Mutations in a minibinder designed against EngB

The binder covered a surface formed mainly by two helices of the probable GTP-binding protein EngB from an Oscillospiraceae bacterium. Aromatic and aliphatic side chains there lay among polar and charged ones. All structures and changes in binding described here were predicted by computation, and none was observed experimentally.

Target sequence: MNLKKASFEFAVGIPSGFPLCTVPEIVFSGRSNVGKSSMINSLLNRKSLAHTSSAPGKTATVNFYNIGFCRFVDLPGYGYAKVPPAEKQRWAELVEGYFAAERDVRLVIQIFDMRRPPTQDDMQMIYFLKDSGIPLIAAAAKSDKLNSSKRSEQISRLDEIFRKINAEYIPFSSFSGEGAEQIRRRIIASCRR

Starting binder sequence: SIRKESFRIIFHLFLGPEKAEKKLEEFESAIDSISDPDAKETYKEAFEKLKKRVRKQIERLEQ

The predicted pose of the binder on its target:
């Protein structure tokens, strides 16, 4: 597998524009500004391939990246506080349209900020994925932002949360590289038959 | 399919419980118009499970 040949393919702003699904898809989901683009770039050993798929003043899109053996699918971020109702509805229709299509989704990486528990929106997405039978792992991002004391406290809290919901999480940092190889292995394994 | 309608309705929860409830009502009405009694009963059973799933999510959001 050669991640160096990863490339941006296209951005899709309406559900009718999704490409045919021809390879396994790995989906990235999370709140706006959680570090989703940084994670994608870190996993691919790239500096600026992935860009924010939703930002203030920009129309939300689903971004597709060709990895070769799979696609990375970068969903628009949610939970941006001052979004007009029409844009929130457009976000929901776009993401719903992606999951409602006939797609070979092998794994969803649900990203949240390790410094806090998953938000209500994060949990709503996690329950949707679990109840729909879609495989997921959570990535507890920005793990480098916690000192050892706060890290220990947060791990105890997250272990309890994820045990109760029967889901797993991996601490991750695009800065230190923590968790990157573990997530890469899970991506590769999910694409095997 | 029931799976696709479930996704549609669950994602309307991100817009608020009122919009998800409206989608449930629309789905129920569509099921009521099915002429094949066996298919209608299968869809009604799936609808009741979906309704419980939506109500459970609403309760979680309120806590």
């Amino acid at each position: 597998m050669n991640l160096k040949k990863a490339s941006f393919e296209f951005a899709v702003g309406i559900p009718s524009g999704f490409p045919l699904c021809t390879v396994p898809e790995i989906v990235f989901s999370g709140r706006s500004n959680v570090g989703k683009s940084s994670m994608i770039n870190s996993l691919l050993n790239r500096k600026s391939l992935a860009h924010t798929s939703s930002a203030p003043g920009k129309t939300a899109t689903v971004n597709f990246y060709n990895i070769g053996f799979c696609r990375f699918v970068d969903l628009p971020g949610y939970g941006y506080a001052k979004v007009p109702p029409a844009e929130k509805q457009r976000w929901a229709e776009l993401v719903e349209g992606y999951f409602a299509a006939e797609r070979d989704v092998r794994l969803v990486i649900q990203i949240f900020d390790m410094r806090r528990p998953p938000t209500q929106d994060d949990m709503q997405m996690i329950y949707f994925l679990k109840d729909s039978g879609i495989p997921l792992i959570a990535a507890a991002a920005k793990s480098d932002k916690l000192n050892s004391s706060k890290r220990s406290e947060q791990i105890s809290r997250l272990d309890e949360i994820f045990r109760k919901i029967n889901a797993e999480y991996i601490p991750f940092s695009s800065f230190s590289g923590e968790g990157a190889e573990q997530i890469r292995r899970r991506i590769i394994a999910s694409c095997r038959r | 399919s029931i799976r696709k309608e479930s996704f549609r309705i669950i994602f309307h929860l991100f817009l608020g419980p009122e919009k998800a409830e409206k989608k449930l009502e629309e789905f129920e009405s569509a099921i009521d118009s099915i002429s094949d009694p066996d298919a209608k009963e299968t869809y009604k059973e799936a609808f009741e499970k979906l309704k419980k799933r939506v109500r459970k999510q609403i309760e979680r959001l309120e806590q």

The binder had 63 residues, so every higher residue number below belongs to the target. Its first helix laid F7, I10, F11, F14 and L15 across a largely nonpolar patch that included target W91, V95, F99, M125 and F128. Its third helix brought R53, R60 and L61 against the target stretch from Q120 to S132. Each mutant was made from the best design so far and compared with it.

The first mutant combined F11L, L13M, L15H and L61I, and predicted affinity fell sharply. Binder F11 had rested against target W91, V95, E96, F99, M125 and F128, and L15 against K88, Q89 and A92, while L13 and L61 lay by Q124 and Q120, respectively. No reliable binding geometry emerged, so the new contacts were unknown. Shrinking the central aromatic residue may have left a cavity, although no single mutation could be blamed.

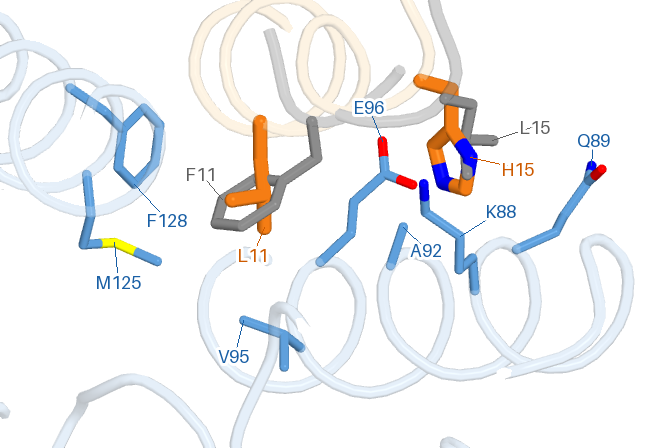
Binder F11L and L15H near target K88, A92, V95, M125 and F128, with old side chains in gray, new ones in orange and target residues in blue. In every panel, a dashed line is a polar contact in that particular model; some don't hold up in repeat predictions, and the text doesn't count them.

R8P with R60E was computed to be unfavorable. The binder's two arginines had leaned on target E96 and Y127, respectively, and the mutant could not be placed with confidence. Proline lacks the backbone NH that a helix needs for hydrogen bonding, so it may have distorted the first helix. Glutamate was also a shorter, oppositely charged partner for the tyrosine ring.

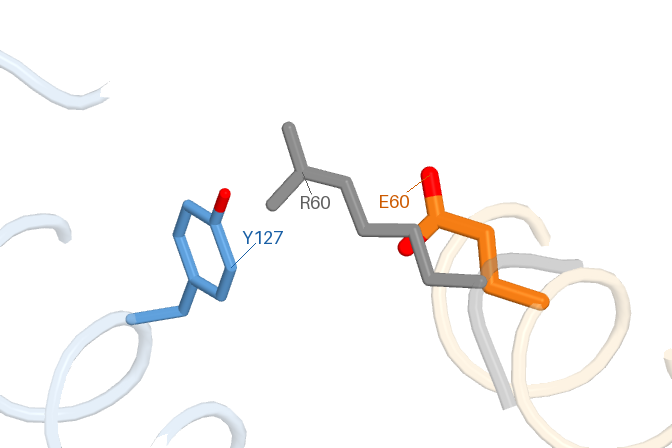
Binder R60E beside target Y127, with the mutant laid onto the earlier design's pose.

K4N, F7Y, R8Y and Q57E together produced a large fall in predicted affinity, with no dependable pose. Binder K4 had touched target A100, R8 had touched E96, and Q57 had only grazed the target. F7 had occupied a site lined by F99, A100, F128 and S132, where an added hydroxyl might have been costly to bury.

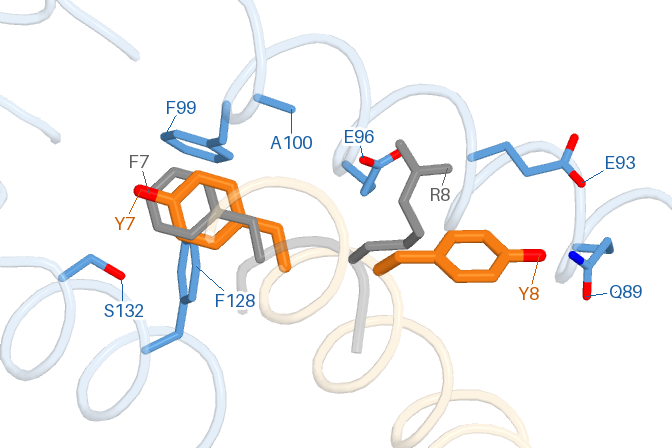
Binder F7Y and R8Y near target Q89, E96, F99, A100 and F128.

The pair R3Y and R60Y was computed to be strongly unfavorable, and its position on the target was uncertain. Binder R3 had hydrogen-bonded to the backbone of target S132, and R60 had lain along Y127. Rigid tyrosine rings perhaps could not match the reach and flexibility of arginine at these edges of the interface.

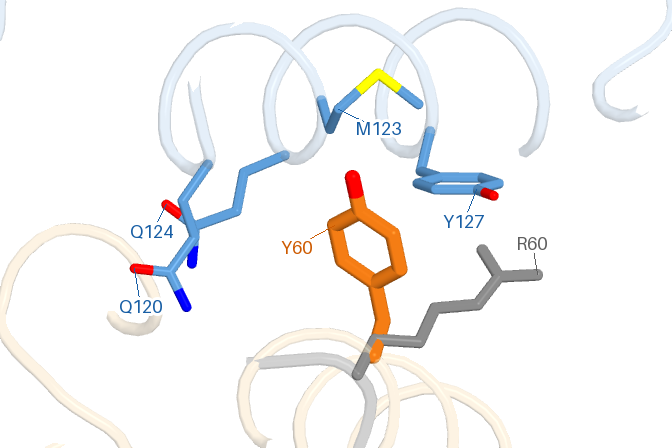
Binder R60Y near target Q120, M123, Q124 and Y127.

With R8E, L13F, F14L and R60Q, predicted affinity dropped steeply and the binding mode was unresolved. Binder F14 had contacted target W91, D121, Q124 and M125, an area that leucine would probably cover less fully. R8E also put a negative charge where it could repel target E96. The bulkier residue near Q124 and the shorter one near Y127 may have contributed too.

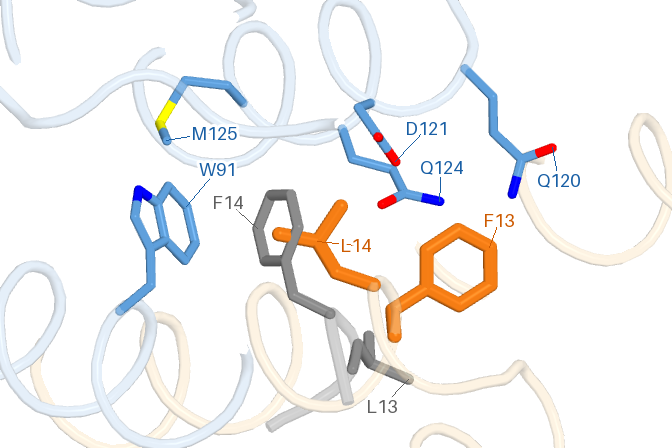
Binder F14L and L13F near target W91, D121, Q124 and M125.

F14Y plus L15D was computed to be highly unfavorable, and no convincing complex formed in the model. Both mutations added polarity to the binder's nonpolar face. A hydroxyl may have fitted poorly beside target W91 and M125, and aspartate could hardly reproduce the hydrophobic contact of L15 with K88, Q89 and A92.

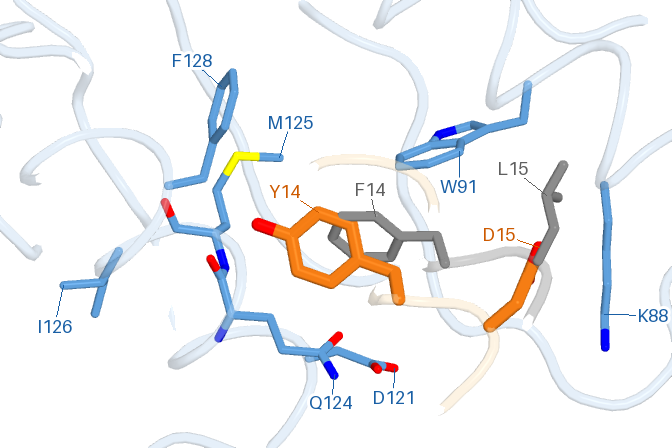
Binder F14Y and L15D near target K88, W91, D121, Q124 and M125.

Predicted affinity fell for the mutant carrying K4R, F7L, R8Y and I10L. The original residues had met target E96, F99, A100, F128 and S132. Apart from R8Y, which removed a positive charge beside E96, the substitutions were fairly conservative. Without a trustworthy pose, the contacts offered no explanation.

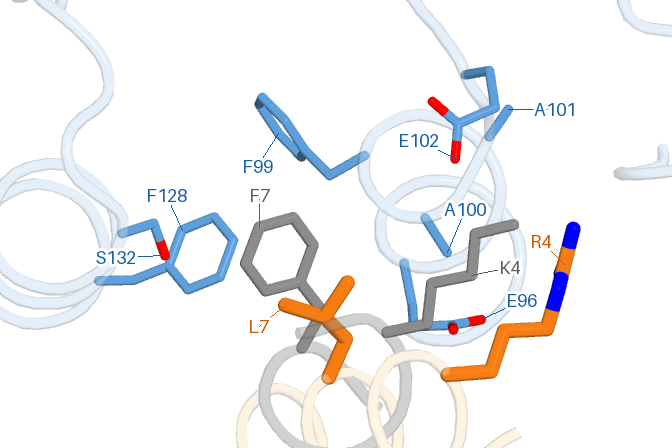
Binder F7L and K4R near target E96, F99, A100, F128 and S132.

L13Y, L15V, Q57F and R60T were jointly computed to be very unfavorable, leaving the pose in doubt. Valine and threonine are short, branched residues that suit helices relatively poorly, and they may not have reached the partners of binder L15 and R60, including target A92 and Y127. The new rings went to positions that had merely brushed the target around Q124.

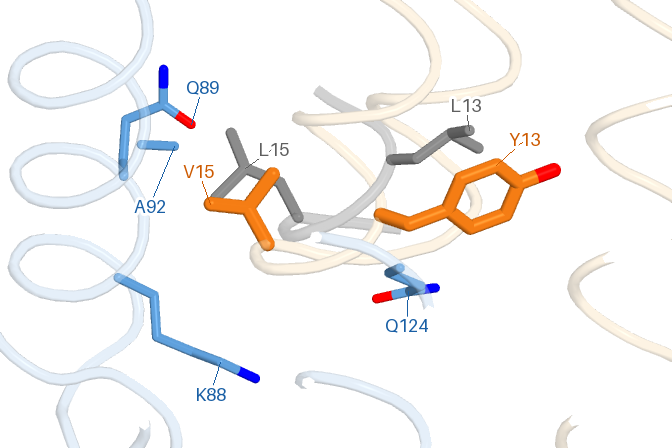
Binder L15V and L13Y near target K88, Q89, A92 and Q124.

Combining L13F with R53E lowered predicted affinity greatly, and the model found no secure placement. Binder R53 had formed a salt bridge with target D131 and hydrogen bonds to S132 and the backbone of F128. Glutamate could not donate those bonds and would likely repel D131, though the effect of L13F was not separated out.

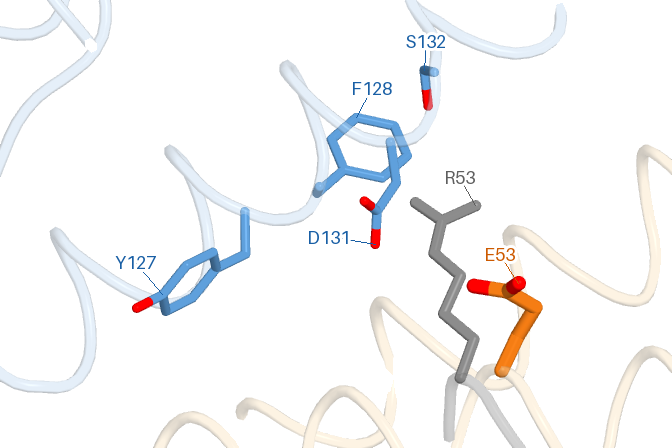
Binder R53E near target Y127, F128, D131 and S132.

F7I and F11Y together caused a large fall in predicted affinity and gave no credible pose. Both binder phenylalanines had touched target F99 and F128. Isoleucine kept position 7 nonpolar, whereas tyrosine introduced a hydroxyl among W91, V95 and M125, which was a plausible but unproven cause.

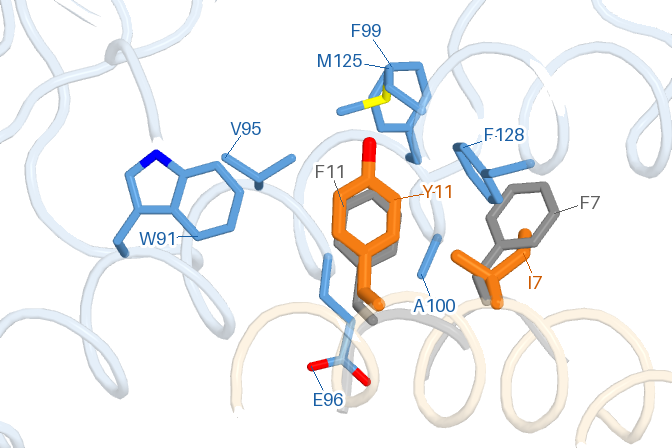
Binder F11Y and F7I near target W91, V95, F99, M125 and F128.

I9A with D38K was computed to be favorable, and this mutant became the best design so far. Neither position had a persistent target contact before or after. Elsewhere, binder R3 gained a hydrogen bond to the backbone of target F99 and a contact with A100, H12 gained a hydrogen bond to Q89, and L15 lost touch with A92. The benefit was presumably indirect, perhaps through the binder's fold or overall charge.

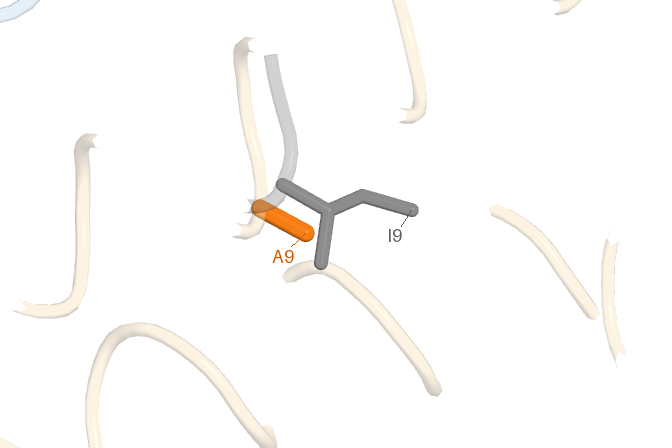
Binder I9A, with no target residue close enough to be drawn.

When I10L and R53K were added to that design, predicted affinity fell. Leucine retained the contact with target F128, but lysine only skimmed D131 and lost the arginine's hydrogen bonds to S132 and the F128 backbone. Binder Q57 lost its bond to the Q124 backbone, while L13 gained a bond to Q124 and L15 regained A92. Weaker attachment of the third helix may have accounted for the fall in this setting.

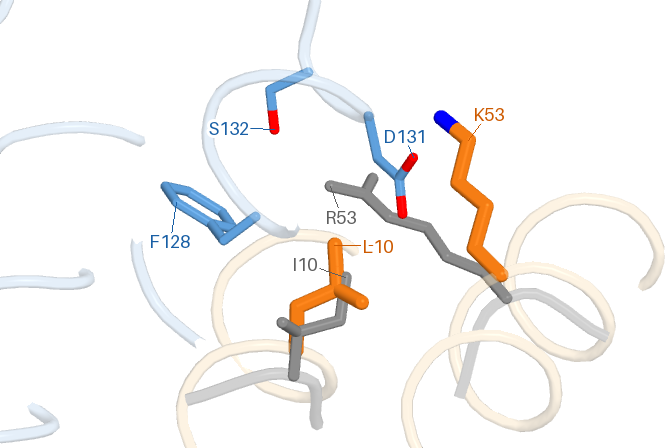
Binder R53K and I10L near target F128, D131 and S132.

The combination of F7I and R53K was computed to be unfavorable. Binder I7 still touched target F99, A100 and F128, while K53 replaced the arginine's contacts with a hydrogen bond to the D131 backbone. R3 lost A100, and Q57 switched from the Q124 backbone to D131. A salt bridge from R8 to E96 and renewed contact of L15 with A92 apparently did not compensate.

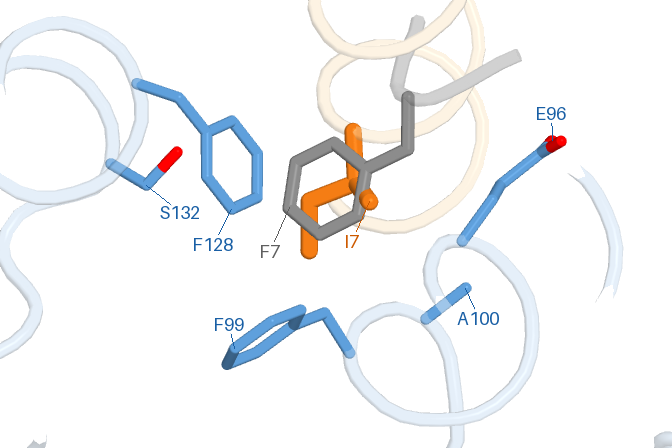
Binder F7I near target E96, F99, A100, F128 and S132.

F7D with F14W sent predicted affinity down sharply, and the binder had no well-defined position. Aspartate put a charge where binder F7 had met target F99, A100 and F128, probably at a high cost in lost hydration. Tryptophan may also have been too large for the site beside W91 and M125.

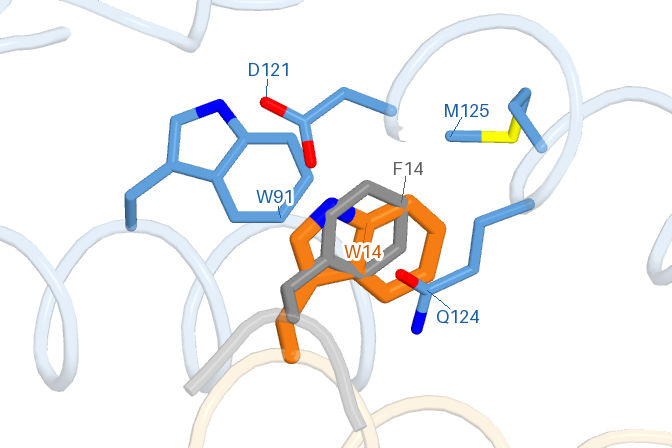
Binder F14W near target W91, D121, Q124 and M125.

Predicted affinity rose with I10L and E59K, which joined I9A and D38K in the best design so far. Binder L10 touched target F128 just as isoleucine had, and position 59 had no lasting target contact in either form, so the contacts did not explain the gain. Leucine's greater preference for helices or the change in charge might have helped. The result suggested that I10L had not been the main liability when paired with R53K.

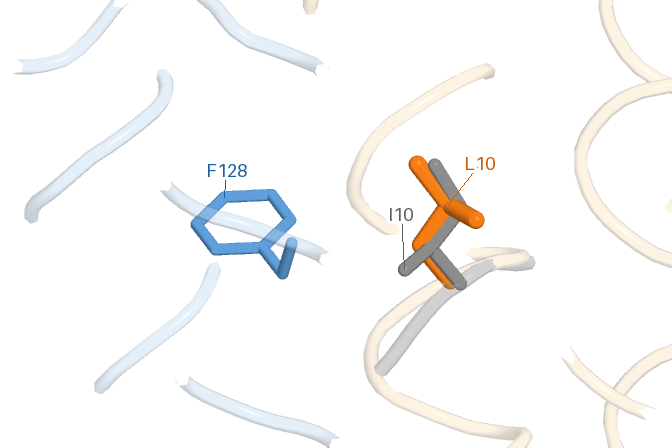
Binder I10L beside target F128.

F7I, R8H, R53K and E62A were together computed to be favorable, and all four were kept. Binder I7 held target F99, A100 and F128 but lost S132. H8 added a hydrogen bond to the existing contact with E96, K53 lay against D131 and bonded to its backbone, and position 62 remained clear of the target. Elsewhere, R3 bonded to the A101 backbone, K4 touched A100 and L10 touched D131, while F11 lost F99, F14 lost D121 and L15 lost K88. Because F7I with R53K had lowered predicted affinity earlier, the gain probably depended on R8H, E62A or the inherited I10L and E59K.

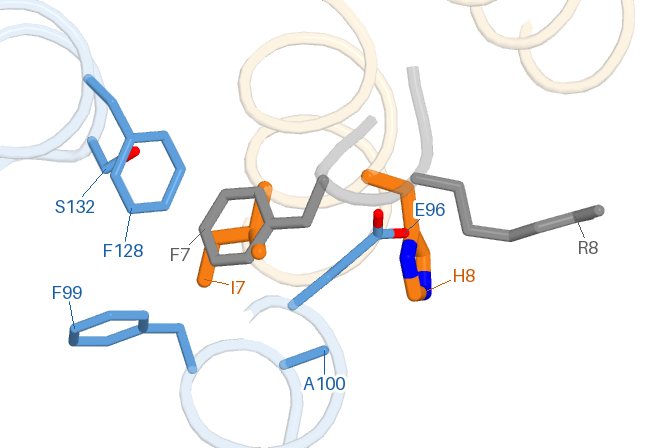
Binder F7I and R8H near target E96, F99, A100, F128 and S132.

That mutant was the best overall, with a confidently modelled interface and a predicted affinity far above that of the starting design. It carried F7I, R8H, I9A, I10L, D38K, R53K, E59K and E62A.

Final binder sequence: SIRKESIHALFHLFLGPEKAEKKLEEFESAIDSISDPKAKETYKEAFEKLKKKVRKQIKRLAQ

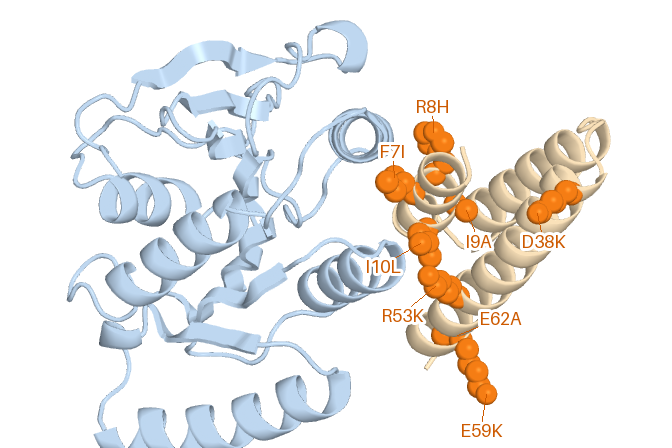
The final complex, with the target in pale blue, the binder in pale orange and side chains that differ from the start as orange spheres.

The predictions favored a binder with a nonpolar helical face over target W91, A92, V95, F99, M125 and F128. Phenylalanine at binder positions 11 and 14 and leucine at 15 carried this face, and every mutant that altered them was computed to be strongly unfavorable, although always alongside other mutations. Positions 7 and 10 accepted isoleucine and leucine against F128. Around this core, the favored design had R3 bonding to the target backbone from F99 to A101, H8 and H12 bonding to E96, a basic residue at 53 and glutamine at 57 beside D131, and R60 on Y127. Lysine at 53 was accepted in only one combination, and each rise in predicted affinity included the removal of an acidic residue outside the interface. The predictions argued against charges or hydroxyls in the nonpolar face, resizing the rings at 11 and 14, proline in the first helix, and acidic residues facing target E96 or D131.